The target is the ribosomal processing cysteine protease Prp from Spirochaetota, possibly just one domain of it: MIKVIFIKKEKCNSTYAYNFIEISGHASYNSNISLPCAAISFLIQSVSGFLKLHNIEACQDDGDTCSFNLDKLKQFDPDLVDYFVFSLKLIARDFPDDINIIY

The starting binder is a nanobody of 118 residues: QVQLVETGGGLVQAGGSLRLSCATSGFTSNPFLSGWYRQAPGKERELVASISSNGRTGYADSVKGRFTISRDNAKNTISLEMNSLKPDDTAVYYCNIDDLFSVDPQNWGQGTQVTVSS

Structure prediction before any mutation:
Amino acid sequence: MIKVIFIKKEKCNSTYAYNFIEISGHASYNSNISLPCAAISFLIQSVSGFLKLHNIEACQDDGDTCSFNLDKLKQFDPDLVDYFVFSLKLIARDFPDDINIIY
Amino acid sequence: QVQLVETGGGLVQAGGSLRLSCATSGFTSNPFLSGWYRQAPGKERELVASISSNGRTGYADSVKGRFTISRDNAKNTISLEMNSLKPDDTAVYYCNIDDLFSVDPQNWGQGTQVTVSS
């Protein structure tokens, strides 16, 4: 089960209903790479790699959870925020038994 | 902005059944995710069942085989049929529709209380 959690972390004046996305878990119980895991992993790595290419510190990976700060992403590129959120939800639409969107 | 109203909650004995209904102001023509969430006092909200705009469904492991989600586009409703209810299913149940072309999630309504007595 992949969990995609939209979180409002307490900070002052963010106008968003949430300002962090945390992604964790696995969609497969065997050694084969599942389609939903591959799609989520590609999206995470492509966005985080693009941010690192531009020296933007907006994601962290502690080994279990990959965390994205949407306020920092928006300061860099608000279209990237829309792309990232849309892409997460689009993958979840096709794999609702493997990906949980949580608010 | 989609408006959502949950109904069908109540008090039921363990092993009983309930059918929750979520009346919506309408389904978007955009891709969307929809589903039922629940929250017990002092616990975090959890996803119970989902049905996407393309008709695919997902269930939490704790409810698989007992709960069935469905959508009726003509009546603008999302339903959750709950069978073999357990005391651990006691919670406030909320429905949600998440339009993929909207970045912000929808506001949560008041929900409908489900109480399962042993």
């Amino acid at each position: 089960m992949i969990k995609v959690i939209f979180i409002k972390k307490e900070k002052c004046n963010s106008t968003y209903a949430y300002n962090f996305i945390e992604i964790s878990g696995h969609a497969s119980y065997n050694s084969n790479i599942s389609l939903p895991c591959a799609a989520i992993s590609f999206l995470i790595q492509s966005v985080s790699g693009f941010l690192k290419l531009h020296n933007i510190e907006a994601c962290q990976d502690d080994g279990d959870t990959c965390s994205f700060n949407l306020d920092k992403l928006k300061q860099f590129d608000p279209d990237l925020v829309d792309y990232f959120v849309f892409s997460l939800k689009l993958i979840a639409r096709d794999f609702p038994d493997d990906i949980n969107i949580i608010y | 902005q989609v408006q959502l109203v949950e109904t069908g909650g109540g008090l039921v004995q363990a092993g009983g059944s309930l059918r929750l209904s979520c009346a919506t102001s309408g389904f978007t023509s955009n891709p969307f995710l929809s589903g039922w969430y629940r929250q017990a006092p002092g616990k975090e909200r959890e996803l119970v069942a989902s049905i996407s705009s393309n008709g695919r469904t997902g269930y939490a492991d704790s409810v698989k085989g007992r709960f069935t989600i469905s959508r009726d586009n003509a009546k603008n409703t999302i339903s959750l049929e709950m069978n073999s209810l357990k005391p651990d299913d006691t919670a406030v149940y909320y429905c949600n529709i998440d339009d993929l072309f909207s970045v912000d999630p929808q506001n949560w309504g008041q929900g409908t209380q489900v109480t399962v007595s042993s």

Residues are numbered sequentially along each chain, without an antibody numbering scheme. All structures and binding effects here are computed, and none has been measured.

The nanobody sits against a target helix that includes Val81 through Asp94. Its CDR3 loop covers the stretch around Val85, Phe86 and Lys89, while CDR1 and CDR2 gather near Arg93 at the helix's end. The framework meets a neighbouring target strand, where binder Tyr37 hydrogen-bonds to the backbone of Ile101. This design is the current lead until a candidate improves on it.

The first candidate puts tyrosine in place of the binder's Asp104, in CDR3, and predicted binding is much weaker. The aspartate only grazes target Tyr16, Ala17 and Tyr18. A large ring may not fit beside that loop, but the variant has no reliably modelled position on the target, so the cause stays uncertain.

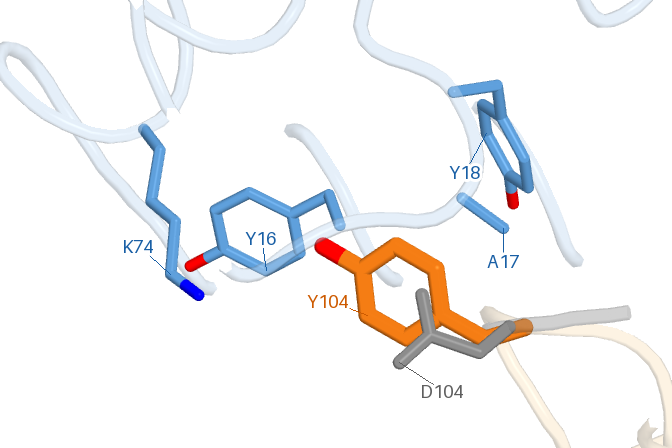
Tyrosine in place of binder Asp104 near target Tyr16, Ala17 and Tyr18, with the old side chain gray, the new one orange and target residues blue. The close-ups each come from a single predicted structure, whose polar contacts are dashed; only those that persist from model to model count as bonds in the text.

Next come tyrosine in place of the binder's Phe32, histidine in place of Gly58 and phenylalanine in place of Val103, one in each CDR. Together they are predicted to diminish binding sharply. Phe32 and Gly58 make only glancing contact, whereas Val103 rests against target Asp82 and Val85. Every replacement adds bulk, but with no dependable model of the complex, none can be singled out.

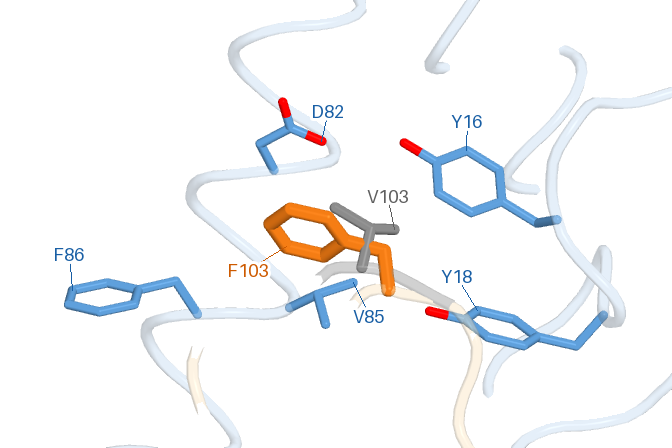
Phenylalanine in place of binder Val103, with target Asp82, Val85 and Phe86.

Serine in place of Asn54, in the binder's CDR2, makes a far poorer predicted binder. The asparagine lies against target Arg93 and hydrogen-bonds to Asp94. Serine may be too short to do the same, although this variant's placement is too uncertain to check.

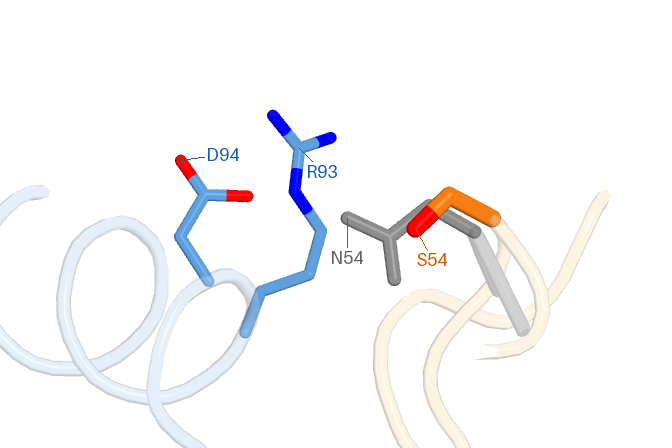
Serine in place of binder Asn54, beside target Arg93 and Asp94.

Two CDR3 replacements, isoleucine in place of Leu100 and lysine in place of Ser102, are predicted to boost binding. Isoleucine keeps leucine's contacts with target Phe86, Lys89 and Leu90 and also reaches Arg93. Where serine only brushed target Lys89, the new lysine hydrogen-bonds to it through its backbone, and binder Trp108 gains a hydrogen bond to target Tyr18. The loop seems to settle more closely, through either replacement or both. The pair carries forward in the current lead.

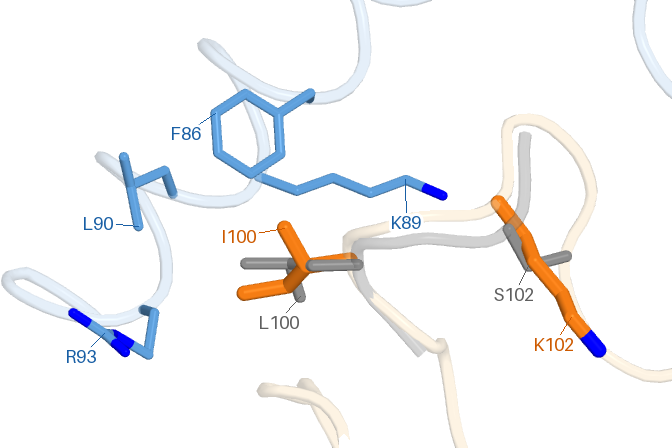
Isoleucine in place of binder Leu100 and lysine in place of Ser102, with target Phe86, Lys89, Leu90 and Arg93.

With aspartate in place of the binder's Phe32, tyrosine in place of Leu33 and threonine in place of Asn54, predicted binding is weaker. Asp32 gains a salt bridge to target Arg93. However, Tyr33 gives up leucine's close fit against target Lys89, Ala92 and Arg93, Thr54 loses the hydrogen bond to Asp94, and binder Tyr59 loses its backbone bond to Asp97. The losses apparently outweigh the new charge pair.

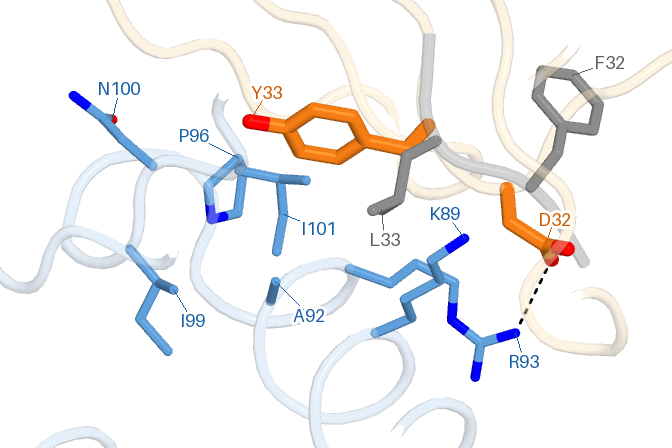
Tyrosine in place of binder Leu33 and aspartate in place of Phe32, near target Lys89, Ala92 and Arg93.

Phenylalanine in place of the binder's Leu33, on its own, is predicted to be damaging. Like tyrosine, the ring only skims the surface, here at target Ala92, Pro96 and Ile101. Binder Phe32 and Asp99 pick up contacts, but Ser52 and Asn54 lose their close contact with target Arg93. An aromatic ring at this CDR1 position seems to unsettle neighbouring CDR2.

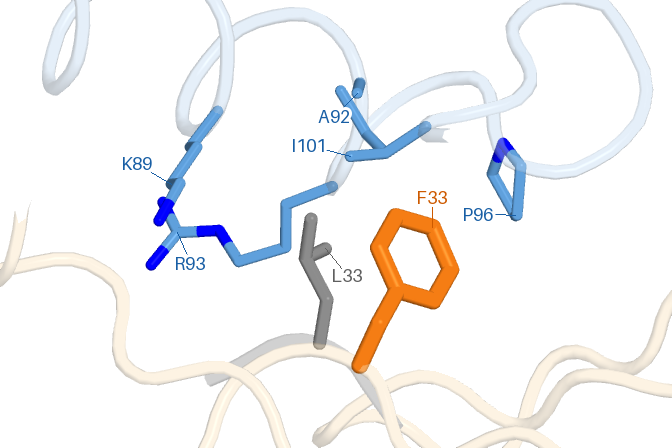
Phenylalanine in place of binder Leu33, among target Lys89, Ala92, Arg93 and Pro96.

Glycine in place of Ser52, in the binder's CDR2, is predicted to be advantageous. Serine touches target Arg93 and hydrogen-bonds to its backbone, while glycine hardly reaches it. Next door, though, binder Ser53 gains a hydrogen bond to the same arginine. Removing a side chain may give the loop room to adopt a better fit. Gly52 joins the current lead.

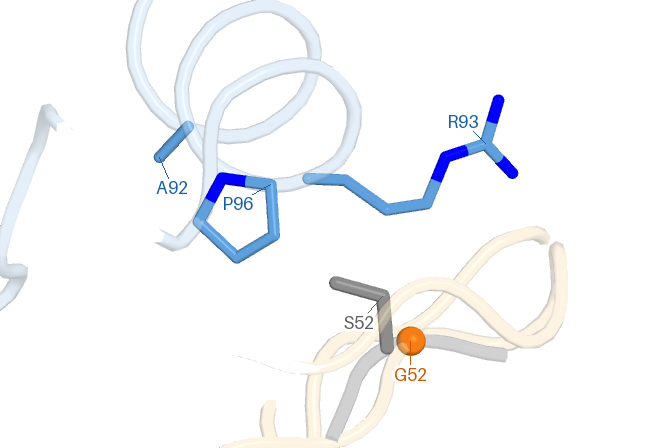
Glycine in place of binder Ser52, near target Ala92, Arg93 and Pro96.

Tyrosine in place of Phe101, in the binder's CDR3, is predicted to be tolerated, with little change either way. Phenylalanine leans on target Phe86, and tyrosine makes no consistent contact, which suggests that this ring pairing contributes little here. The current lead keeps phenylalanine.

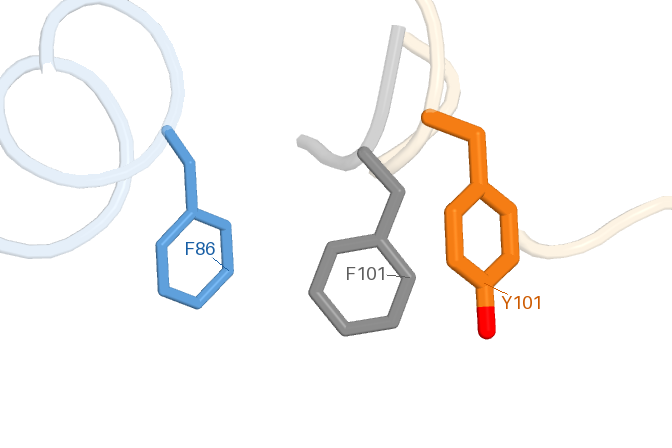
Tyrosine in place of binder Phe101, with target Phe86.

Predicted binding is far weaker with leucine in place of the binder's Val103. In the current lead, valine nestles against target Tyr16 and Val85 and makes a backbone hydrogen bond to Lys89. Leucine keeps those side-chain contacts and adds Asp82, but its backbone bonds to Tyr18 instead. Binder Asp104 also loses the hold it has by now acquired on target Tyr16 and Ala17. The longer side chain appears to push CDR3 out of position.

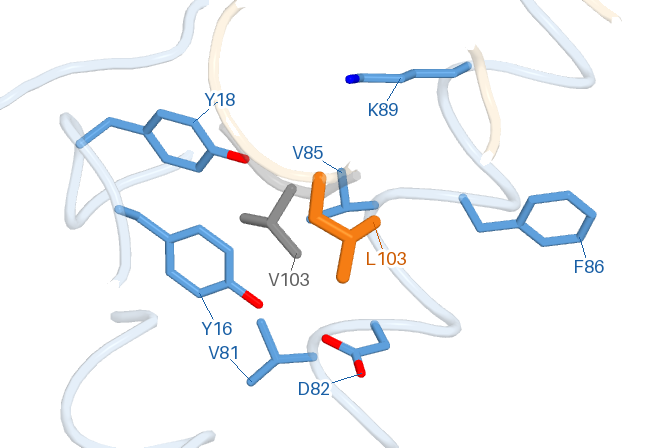
Leucine in place of binder Val103, among target Tyr16, Tyr18, Asp82, Val85 and Lys89.

Methionine in place of the binder's Ser34 and alanine in place of Gly52 give a much poorer predicted binder. Neither residue at position 34 holds a contact with the target. Alanine presses against target Arg93, but binder Ser53 loses its hydrogen bond to that arginine and Ile100 no longer touches it. This fits a need for space at position 52, though the methionine could also be disturbing the nanobody itself.

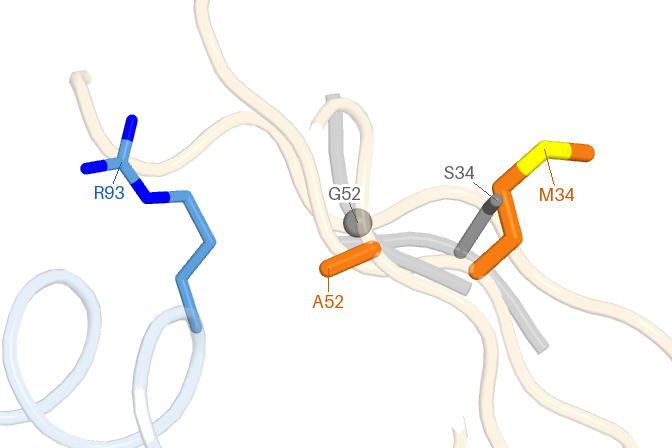
Alanine in place of binder Gly52 and methionine in place of Ser34, with target Arg93.

Glycine in place of Pro105, in the binder's CDR3, is predicted to boost binding. Proline's contacts with target Tyr18 and Tyr103 disappear, and binder Asp98 sits less closely against that same Tyr103. In exchange, binder Val103 reaches target Val81 and Asp82, and Gln106 moves against Tyr18. Proline restricts the backbone, so glycine plausibly frees the neighbouring residues to fit better. The current lead now carries Gly105.

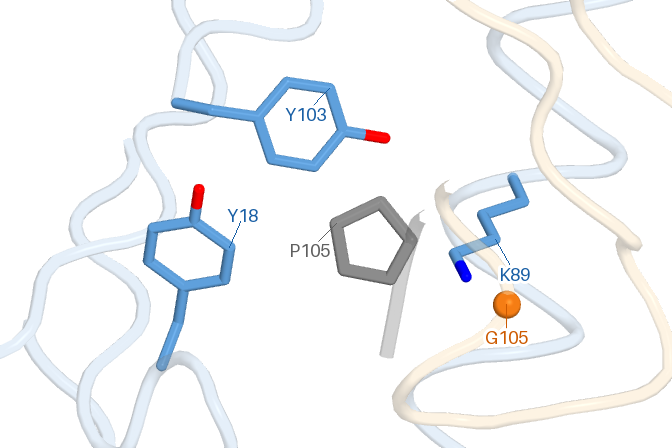
Glycine in place of binder Pro105, with target Tyr18, Lys89 and Tyr103.

Another candidate combines alanine in place of the binder's Pro31, arginine in place of Ser50 and glutamate in place of Asp98, and is predicted to diminish binding. Position 31 stays peripheral, Arg50 gains a hydrogen bond to the backbone of target Ile101, and glutamate preserves aspartate's bonds to target Lys89 and Tyr103. Further polar contacts appear elsewhere, yet binder Leu33 slips off target Ala92 and Ile100 off Arg93. These mixed changes do not clearly explain the result.

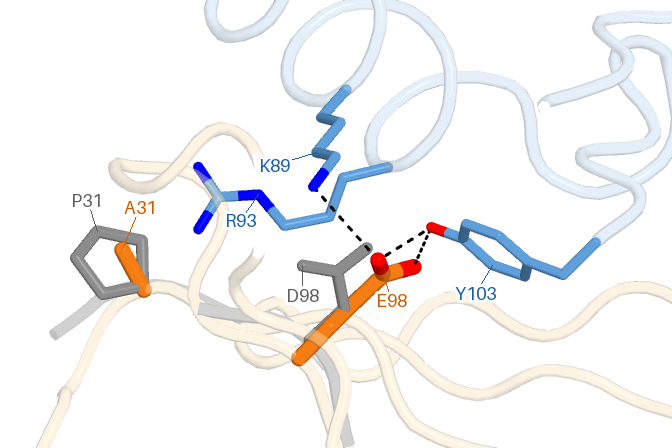
Glutamate in place of binder Asp98 and alanine in place of Pro31, with target Lys89, Arg93 and Tyr103.

Isoleucine in place of Thr57, in the binder's CDR2, leaves predicted binding about the same. Both side chains sit at the fringe of target Pro96 and Asp97, so the extra hydrophobic surface probably has little to bury itself against. Threonine stays.

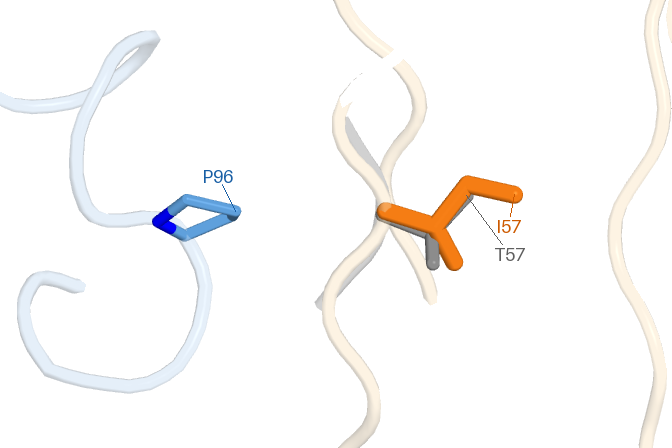
Isoleucine in place of binder Thr57, near target Pro96.

Serine in place of the adjacent binder residue, Arg56, is predicted to be very damaging. Arginine stretches along target Asp94 and Pro96 and hydrogen-bonds to the backbone of Asp94, whereas serine keeps only the Pro96 contact. Binder Ser53 and Asn54 also lose their hydrogen bonds to target Arg93, and Leu33 leaves Lys89. The long side chain seems to anchor CDR2 at the end of the helix.

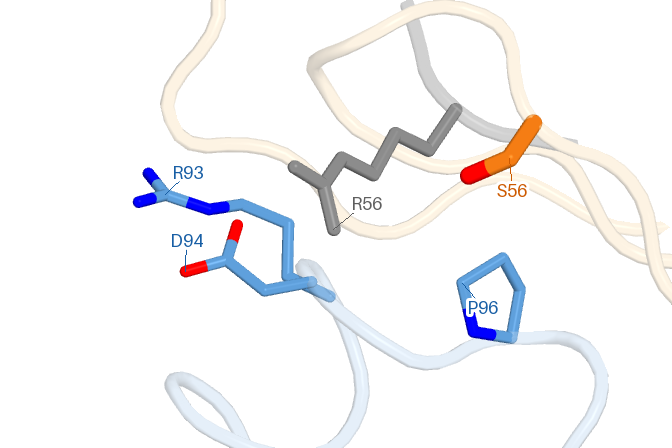
Serine in place of binder Arg56, with target Arg93, Asp94 and Pro96.

With lysine in place of Asp99, in the binder's CDR3, predicted binding is again much weaker. Aspartate only brushes target Lys89, and lysine finds no lasting partner. Binder Phe32 moves onto the helix, while Ile100 loses target Phe86 and Lys89 and Leu33 loses Ala92. Reversing the charge near a positive patch may displace the loop, or the aspartate may help maintain its shape.

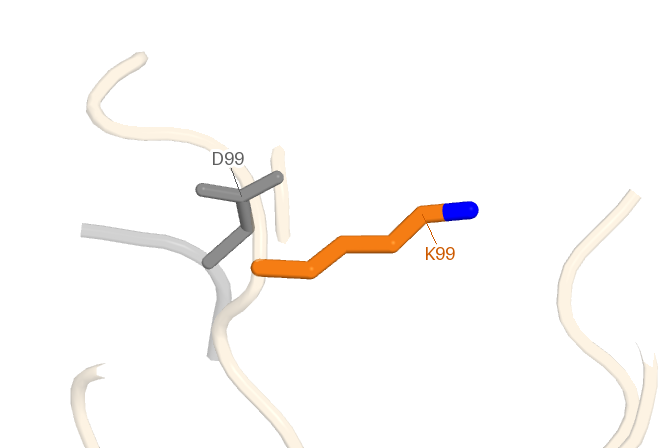
Lysine in place of binder Asp99, with no target residue close enough to draw.

Glutamate in place of the binder's Arg56, together with tyrosine in place of Asp98, is predicted to diminish binding greatly. No trustworthy arrangement of the complex emerges, so only the old contacts offer clues. Glutamate would put a negative charge where arginine meets target Asp94, and tyrosine cannot reproduce aspartate's salt bridge to target Lys89. Either could be responsible.

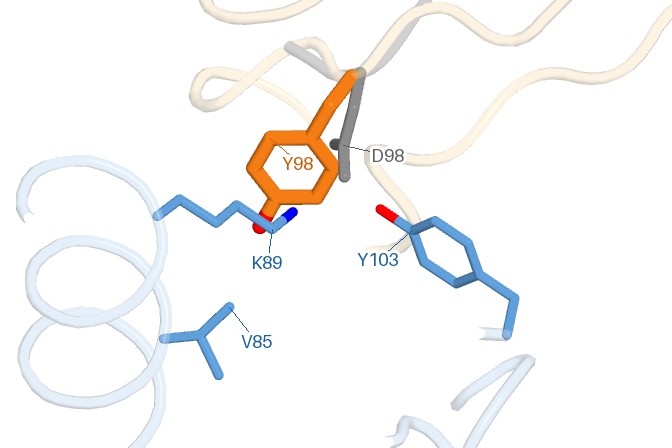
Tyrosine in place of binder Asp98, laid onto the earlier design's pose beside target Val85, Lys89 and Tyr103.

Leucine in place of the binder's Pro31, aspartate in place of Ser53 and tyrosine in place of Phe101 produce a better predicted binder. Proline only grazes target Arg93, but leucine settles against Phe86, Leu90 and Arg93. Asp53 turns serine's hydrogen bond with Arg93 into a salt bridge, and Tyr101 keeps the contact with Phe86. Binder Leu33, meanwhile, loses its close contacts with the helix. Tyrosine alone made little difference earlier, so the other two are likelier sources of the gain, though neither is tested alone. All three are kept.

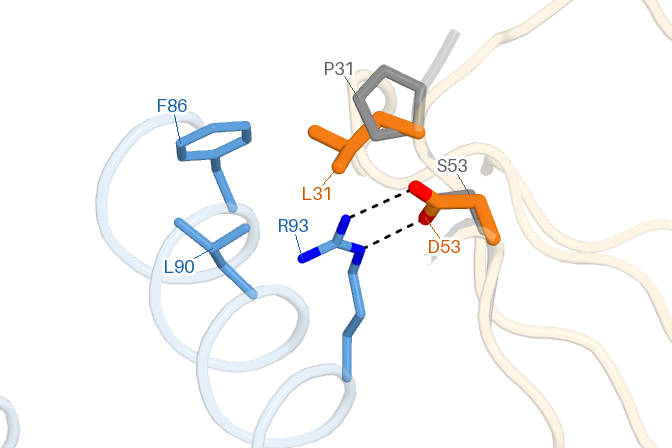
Leucine in place of binder Pro31 and aspartate in place of Ser53, with target Phe86, Leu90 and Arg93.

That candidate is the best design overall, with a confidently modelled interface and far stronger predicted binding than the start. It carries Leu31, Gly52, Asp53, Ile100, Tyr101, Lys102 and Gly105, and its sequence is: QVQLVETGGGLVQAGGSLRLSCATSGFTSNLFLSGWYRQAPGKERELVASIGDNGRTGYADSVKGRFTISRDNAKNTISLEMNSLKPDDTAVYYCNIDDIYKVDGQNWGQGTQVTVSS

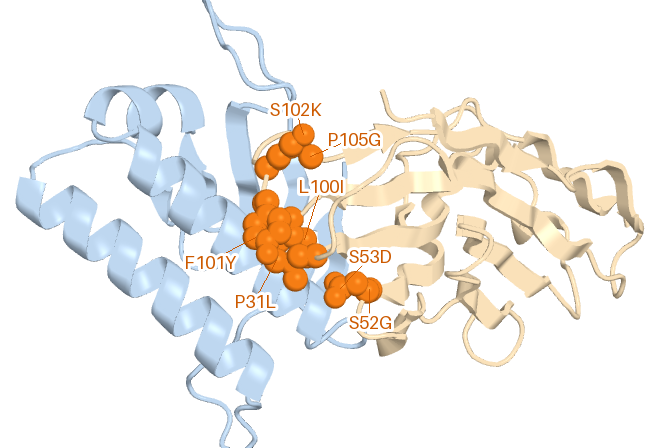
The whole final complex, with the target pale blue, the binder pale orange and side chains that differ from the start as orange spheres.

Against this target, the predictions favor a binder that covers the hydrophobic face of the helix and pairs with its charged residues. In the best design, aliphatic side chains at binder positions 31 and 100 cover the patch formed by target Phe86, Leu90 and the stem of Arg93, with either phenylalanine or tyrosine acceptable at 101. A compact valine at binder position 103 fits between target Tyr16 and Val85. Aspartates at binder positions 53 and 98 meet target Arg93 and Lys89, while the amide of Asn54 and the long reach of Arg56 hold the helix's end around Asp94. Binder Asp104 bonds to the backbone of target Ala17, and framework residues Tyr37, Arg45, Leu47 and Trp108 line the target from Asn100 to Tyr103.

The predictions also favor glycine at binder positions 52 and 105, where giving up a direct contact appears to help the neighbours. They argue against aromatic rings at 33 and 104, extra bulk at 103, serine at 54 or 56, and lysine at 99. Several of the setbacks add new contacts while disturbing existing ones, so a replacement is best judged by how the surrounding loops sit afterwards.